Minibinder edits against the rRNA maturation RNase YbeY

Target, YbeY from Candidatus Roizmanbacteria: MIIVNSDPRYHITKKKIKLYASSTLLSLGISDNYDVNIIFVGKRKMKTIAYKYKHENFALPVLTFPYVDDKNEQNKLLGEIFICYPQALLLAAEKEKKVYDMIEQLIEHGIKNLVNET

Starting binder, 88 residues: DEEEEEEEEDEEEEEEEEAVLEAANARNLSGEMFADLSLEEMKRKFKIFMKYLKMNIKEIEDPELREEGEEEYEELEEKFKEIIKAAQ

The binder's fourth helix lies along target L89, L90, A93 and the stretch from E94 to V99. The following loop and fifth helix reach target R9, Y10, H11, K43 and Y85. All structures here are modeled, so read every binding effect as a prediction. Each trial edits the current lead, the best design so far, beginning with the starting binder.

Trial 1. A23→P + M55→E changes binder helices 2 and 4, at residues with no steady hold on the target. Under this pair, predicted binding is better, and it becomes the current lead. P23 grazes target A59 and Q87, E55 stays clear, and the binder shifts so that its D62 meets target Y10. These small changes do not show which edit helps.

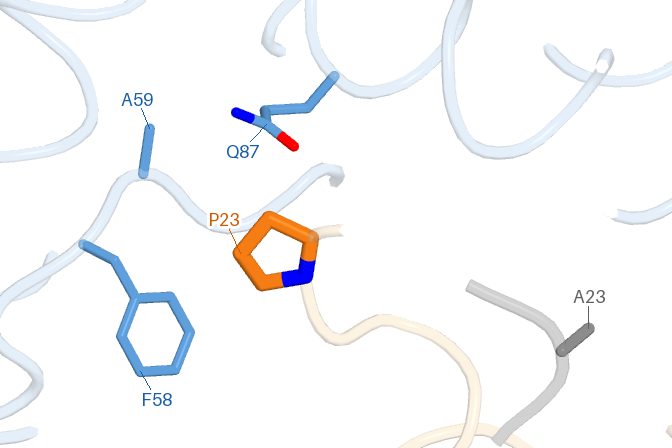
A23→P near target F58, A59 and Q87, with the old binder overlaid on the new pose; the old side chain is gray, the new one orange and the target blue. Dashes in these pictures mark polar contacts in a single prediction; the description keeps to bonds found in a majority of the models.

Trial 2. E22→Y + D62→R alters two loop residues. E22 has no lasting contact, while D62 rests on target Y10 and H11 and hydrogen-bonds to the H11 backbone. Put simply, the pair is predicted to make the binder stick less tightly. No reliable pose emerges. Arginine may be unwelcome beside positively charged target R9, but the tyrosine could also contribute.

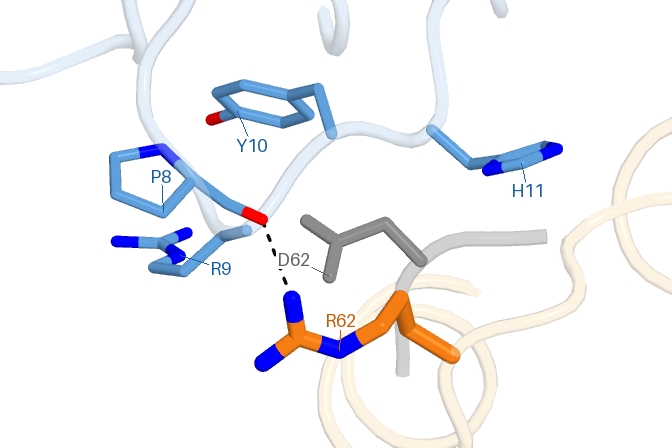
D62→R with target P8, R9, Y10 and H11.

Trial 3. N56→H replaces a helix 4 residue that touches target L89, K98 and V99 and hydrogen-bonds to the backbone of K97 and V99. When it enters the current lead, predicted binding is greatly weakened. The model cannot place the binder with confidence. A histidine ring probably fits poorly where the compact amide approaches the target backbone.

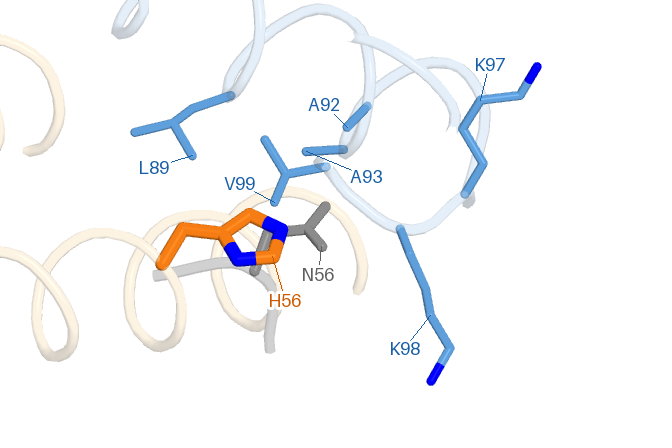
N56→H with target L89, K97, K98 and V99.

Trial 4. G69→M adds a side chain in helix 5, where glycine only brushes target L89. Under this edit, computed binding is better, and it is carried forward. M69 lies against target P86 and L90, probably covering nonpolar surface that glycine left open. The pose moves: binder L21, P23 and E61 gain contacts with target H109, L91 and H11 respectively, while binder L53 and N56 give some up.

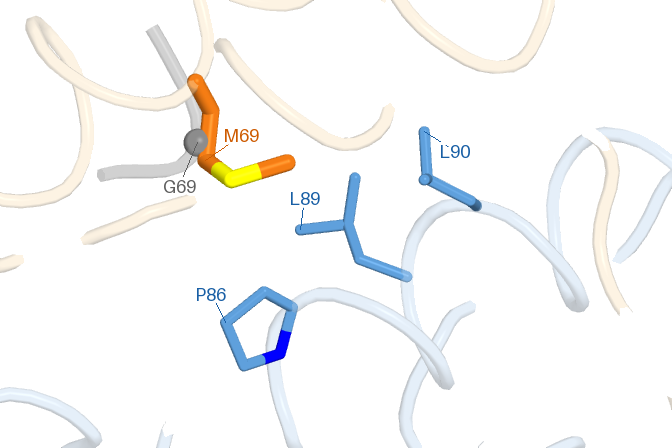
G69→M with target P86, L89 and L90.

Trial 5. E61→M changes a loop residue that leans on target H11 and hydrogen-bonds to it. The binder is predicted to stick about as before, so the current lead stays. M61 still touches H11, which suggests that the hydrogen bond is dispensable.

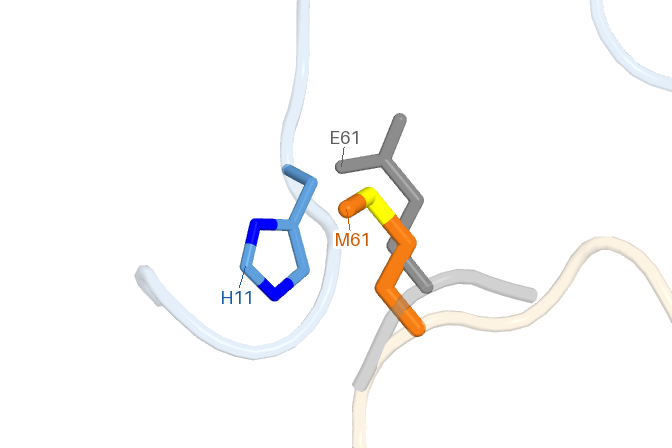
E61→M beside target H11.

Trial 6. N56→H + L65→G replaces the asparagine, now resting on target L89, and a helix 5 leucine set against target Y10 and Y85. With both introduced, modeled binding is severely weakened. There is no dependable pose. Glycine removes a nonpolar contact and may loosen the helix, but N56→H was already damaging alone, so the glycine's share is unknown.

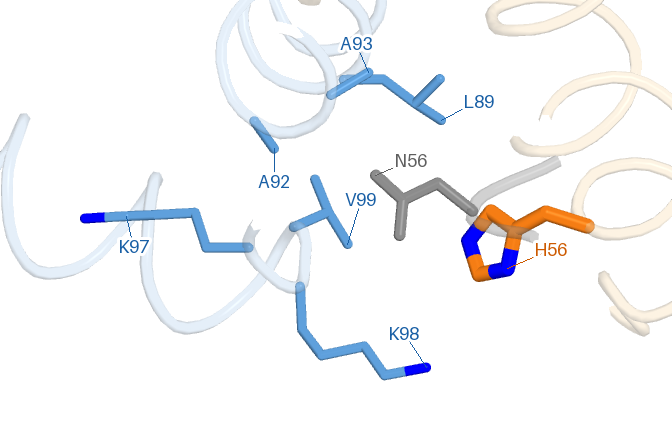
N56→H near target L89, K97 and V99, with the variant overlaid on the earlier pose.

Trial 7. L65→E changes only the leucine that contacts target Y10 and Y85. Under this edit, predicted binding is far worse. Again the binder has no convincing placement. The two tyrosine rings probably need a hydrophobic partner, and burying a carboxylate against them would cost it its surrounding water.

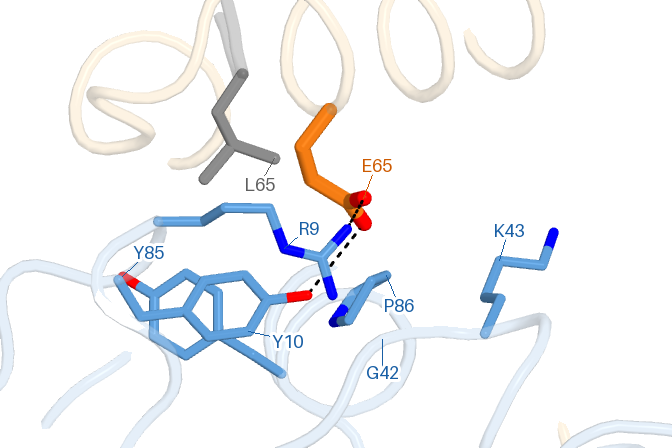
L65→E with target R9, Y10, Y85 and P86.

Trial 8. E17→Q removes a charge from a helix 1 residue without steady target contact. Put simply, the binder is expected to stick much as before, and the edit is not kept. The pose shifts, but Q17 also finds no partner, which likely explains the indifference.

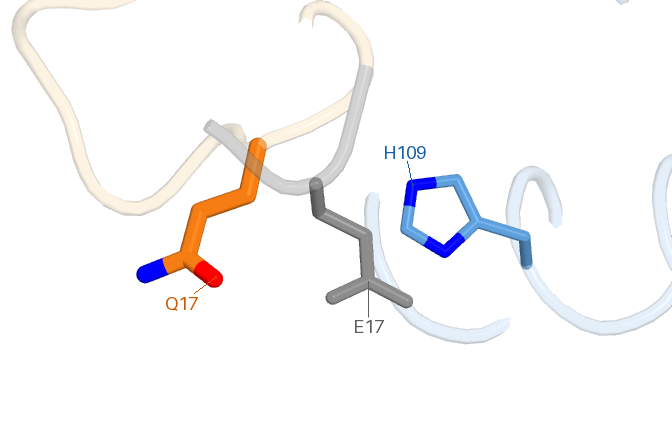
E17→Q near target H109.

Trial 9. E17→L + D62→R changes that same free glutamate and the loop aspartate, now against target R9. When the pair enters the current lead, predicted binding drops sharply. L17 only skims target H109. R62 hydrogen-bonds to the backbone of target P8 but also lies against R9. Repulsion between the arginines is a plausible cause, consistent with trial 2, although neither trial isolates it.

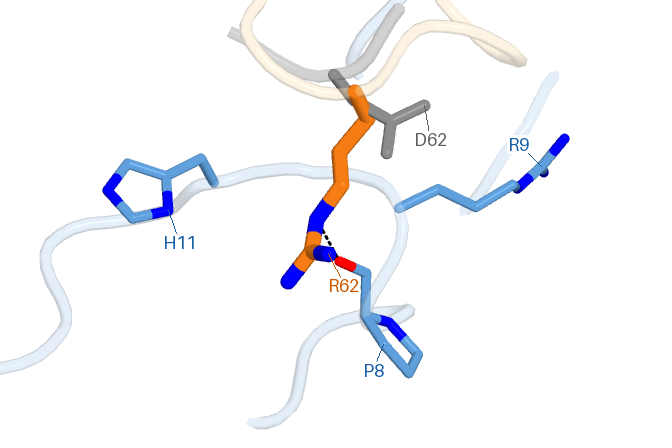
D62→R with target P8, R9 and H11.

Trial 10. E11→M edits a helix 1 residue that makes no regular target contact. Under it, computed binding is essentially unaffected, and the current lead stands. M11 also stays away from the target, so its nonpolar side chain presumably has nothing there to cover.

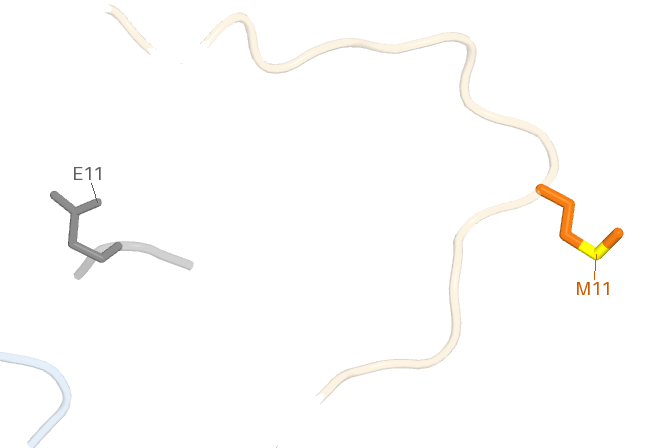
E11→M, with the old binder overlaid on the new pose and no target residue near enough to draw.

Trial 11. E68→H replaces the helix 5 glutamate that forms a salt bridge with target R9. The edit is predicted to make the binder stick less tightly. H68 makes no steady contact, and binder L21 and P23 slip off target H109 and L91. The lost charge pair is the likely cause, since a mostly neutral histidine is a poor substitute.

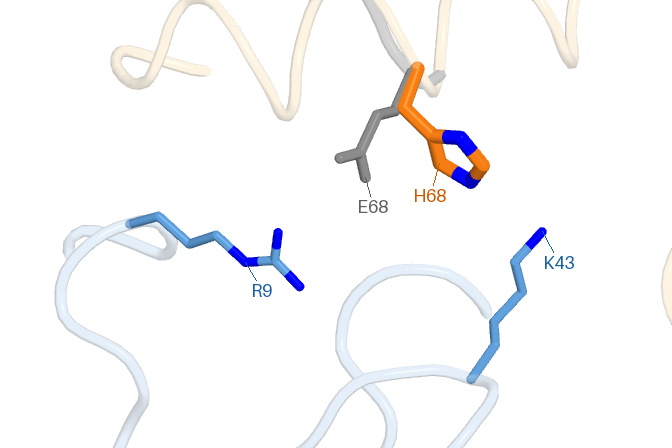
E68→H with target R9 and K43.

Trial 12. L21→P changes a helix 1 leucine that touches target L91, L106 and H109. When it is introduced, predicted binding is left essentially unchanged, and the edit is set aside. P21 has no steady contact, and binder P23 loses target P61 and L91. The contacts do not explain why this costs so little.

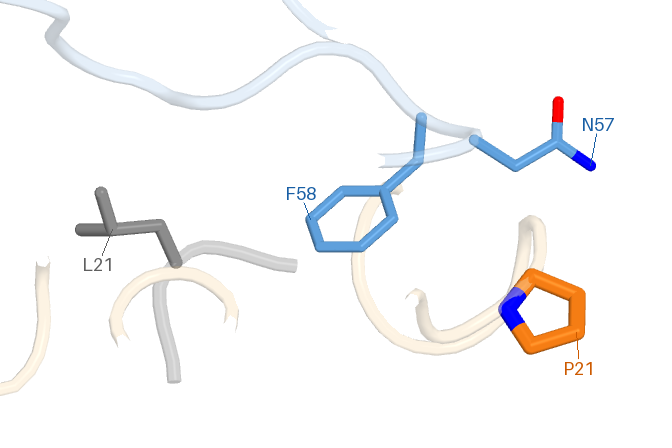
L21→P near target N57 and F58, with the old binder overlaid on the new pose.

Trial 13. Y52→W + N56→E edits helix 4, where the tyrosine covers target A93 and E96 and the asparagine meets target L89. Under the pair, modeled binding is far worse. No trustworthy pose is found. Tryptophan may be too bulky, and glutamate, like histidine, may overfill the asparagine's space, but the effects cannot be separated.

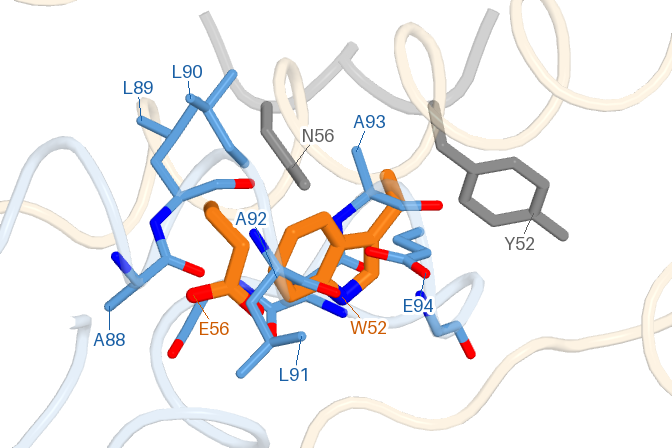
Y52→W + N56→E near target L89, A93 and V99, with the variant overlaid on the earlier pose.

Trial 14. L53→Q replaces a helix 4 leucine seated on target L90 and A93. Put simply, the binder is expected to stick much less tightly. In a shifted pose, Q53 touches target L89 instead. A polar amide probably cannot stand in for leucine on this hydrophobic helix face.

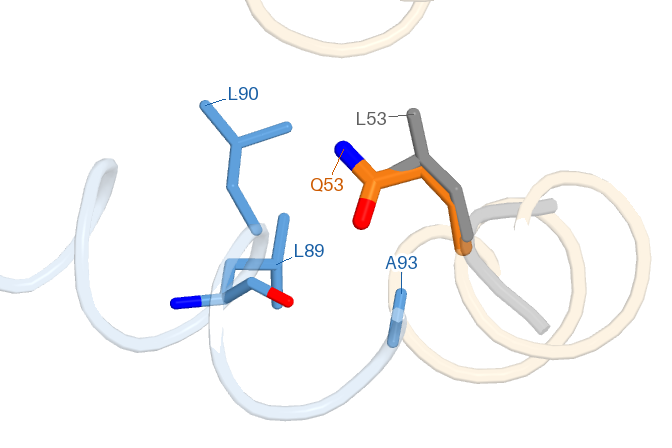
L53→Q with target L89, L90 and A93.

Trial 15. E17→L + E32→R replaces glutamates in helices 1 and 3, neither in steady contact with the target. When both are introduced, predicted binding is greatly improved, giving a new current lead. L17 nestles against target M102 and Q105, and R32 forms a salt bridge with target E94. As the pose shifts, binder E13 engages target K97 and Q105, and binder E14 pairs with target K112. Nonpolar burial and charge matching may both help. Neither edit is tested alone, and L17 did not make these contacts in trial 9.

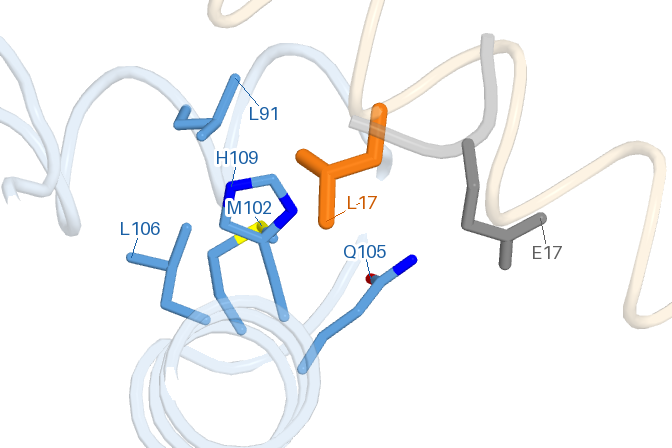
E17→L with target M102, Q105, L106 and H109, with the old binder overlaid on the new pose.

Trial 16. L21→E + E22→Y changes the leucine, now against target P61, V62, L106 and H109, and its uncontacted neighbor. Under the pair, computed binding is far worse. E21 only grazes target P61 and K95, Y22 lands on target F58 and L60, and binder E13 and E14 lose their new partners. A charge in this largely nonpolar patch may displace helix 1. However, proline was tolerated in the earlier lead, and E22→Y also appeared in the setback of trial 2.

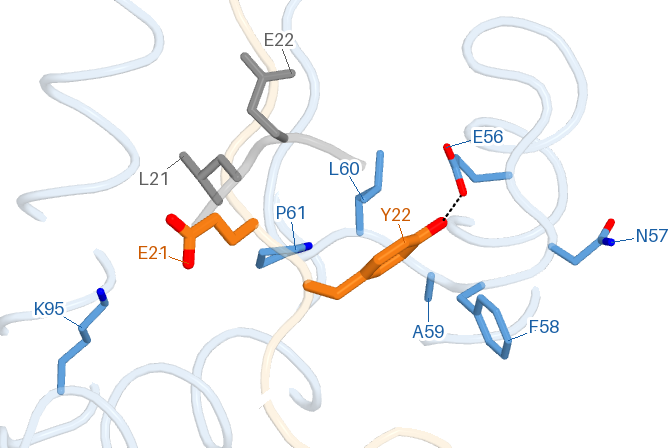
L21→E + E22→Y with target F58, L60, P61 and K95.

Trial 17. N25→D + Y52→S edits a helix 2 residue with no steady contact and the tyrosine spanning target A93, E96 and K97. The pair is predicted to make the binder stick far less tightly. D25 hydrogen-bonds to target Q87, S52 retains only A93, and the salt bridges of binder E13 and E14 disappear. Losing the ring's broad contact is a likely cause, though D25 may also pull the binder out of position.

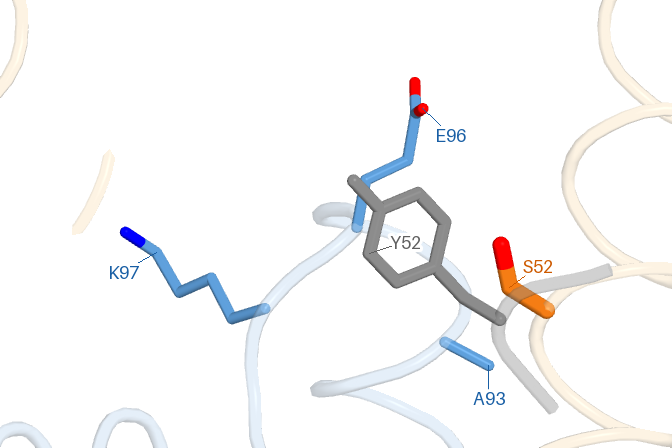
Y52→S with target A93, E96 and K97.

Trial 18. E64→L + E71→F changes helix 5, where E64 just reaches target R9 and E71 has no steady partner. With both introduced, predicted binding is about the same, so neither is kept. Neither new side chain settles on the target, so the extra hydrophobic surface probably goes unused.

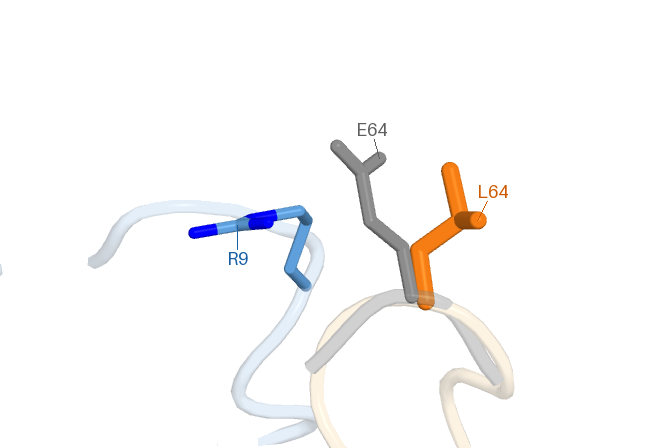
E64→L near target R9.

The best design is the one from trial 15, predicted to bind far better than the start. It carries E17→L + A23→P + E32→R + M55→E + G69→M.

Final binder: DEEEEEEEEDEEEEEELEAVLEPANARNLSGRMFADLSLEEMKRKFKIFMKYLKENIKEIEDPELREEMEEEYEELEEKFKEIIKAAQ

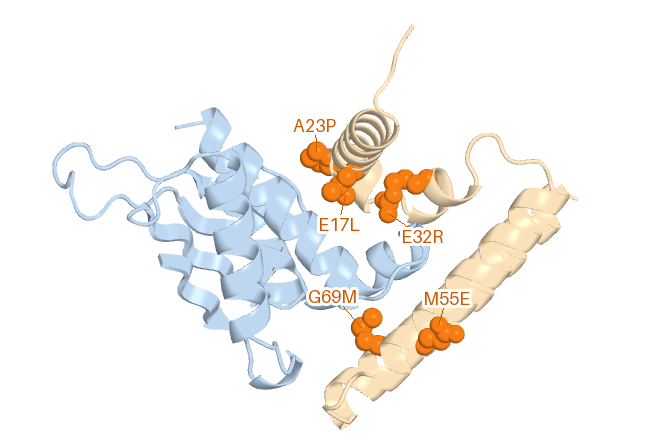
The final complex, with the target pale blue, the binder pale orange and side chains that differ from the start as orange spheres.

The predictions favor a hydrophobic center: binder L53 on target L90 and A93, L65 on target Y10 and Y85, and M69 on target P86 and L89. Alongside it, they favor a compact asparagine at binder position 56, next to the target backbone, and an acid at 68, facing target R9. Paired edits give more tentative support to binder Y52 over target A93, L17 on target M102 and Q105, and R32 opposite target E94.

The predictions argue against polar replacements for binder L53 or L65, histidine at 56 or 68 and, less certainly, arginine at 62 or glutamate at 21. Hydrophobic side chains that never reach the target bring no predicted gain.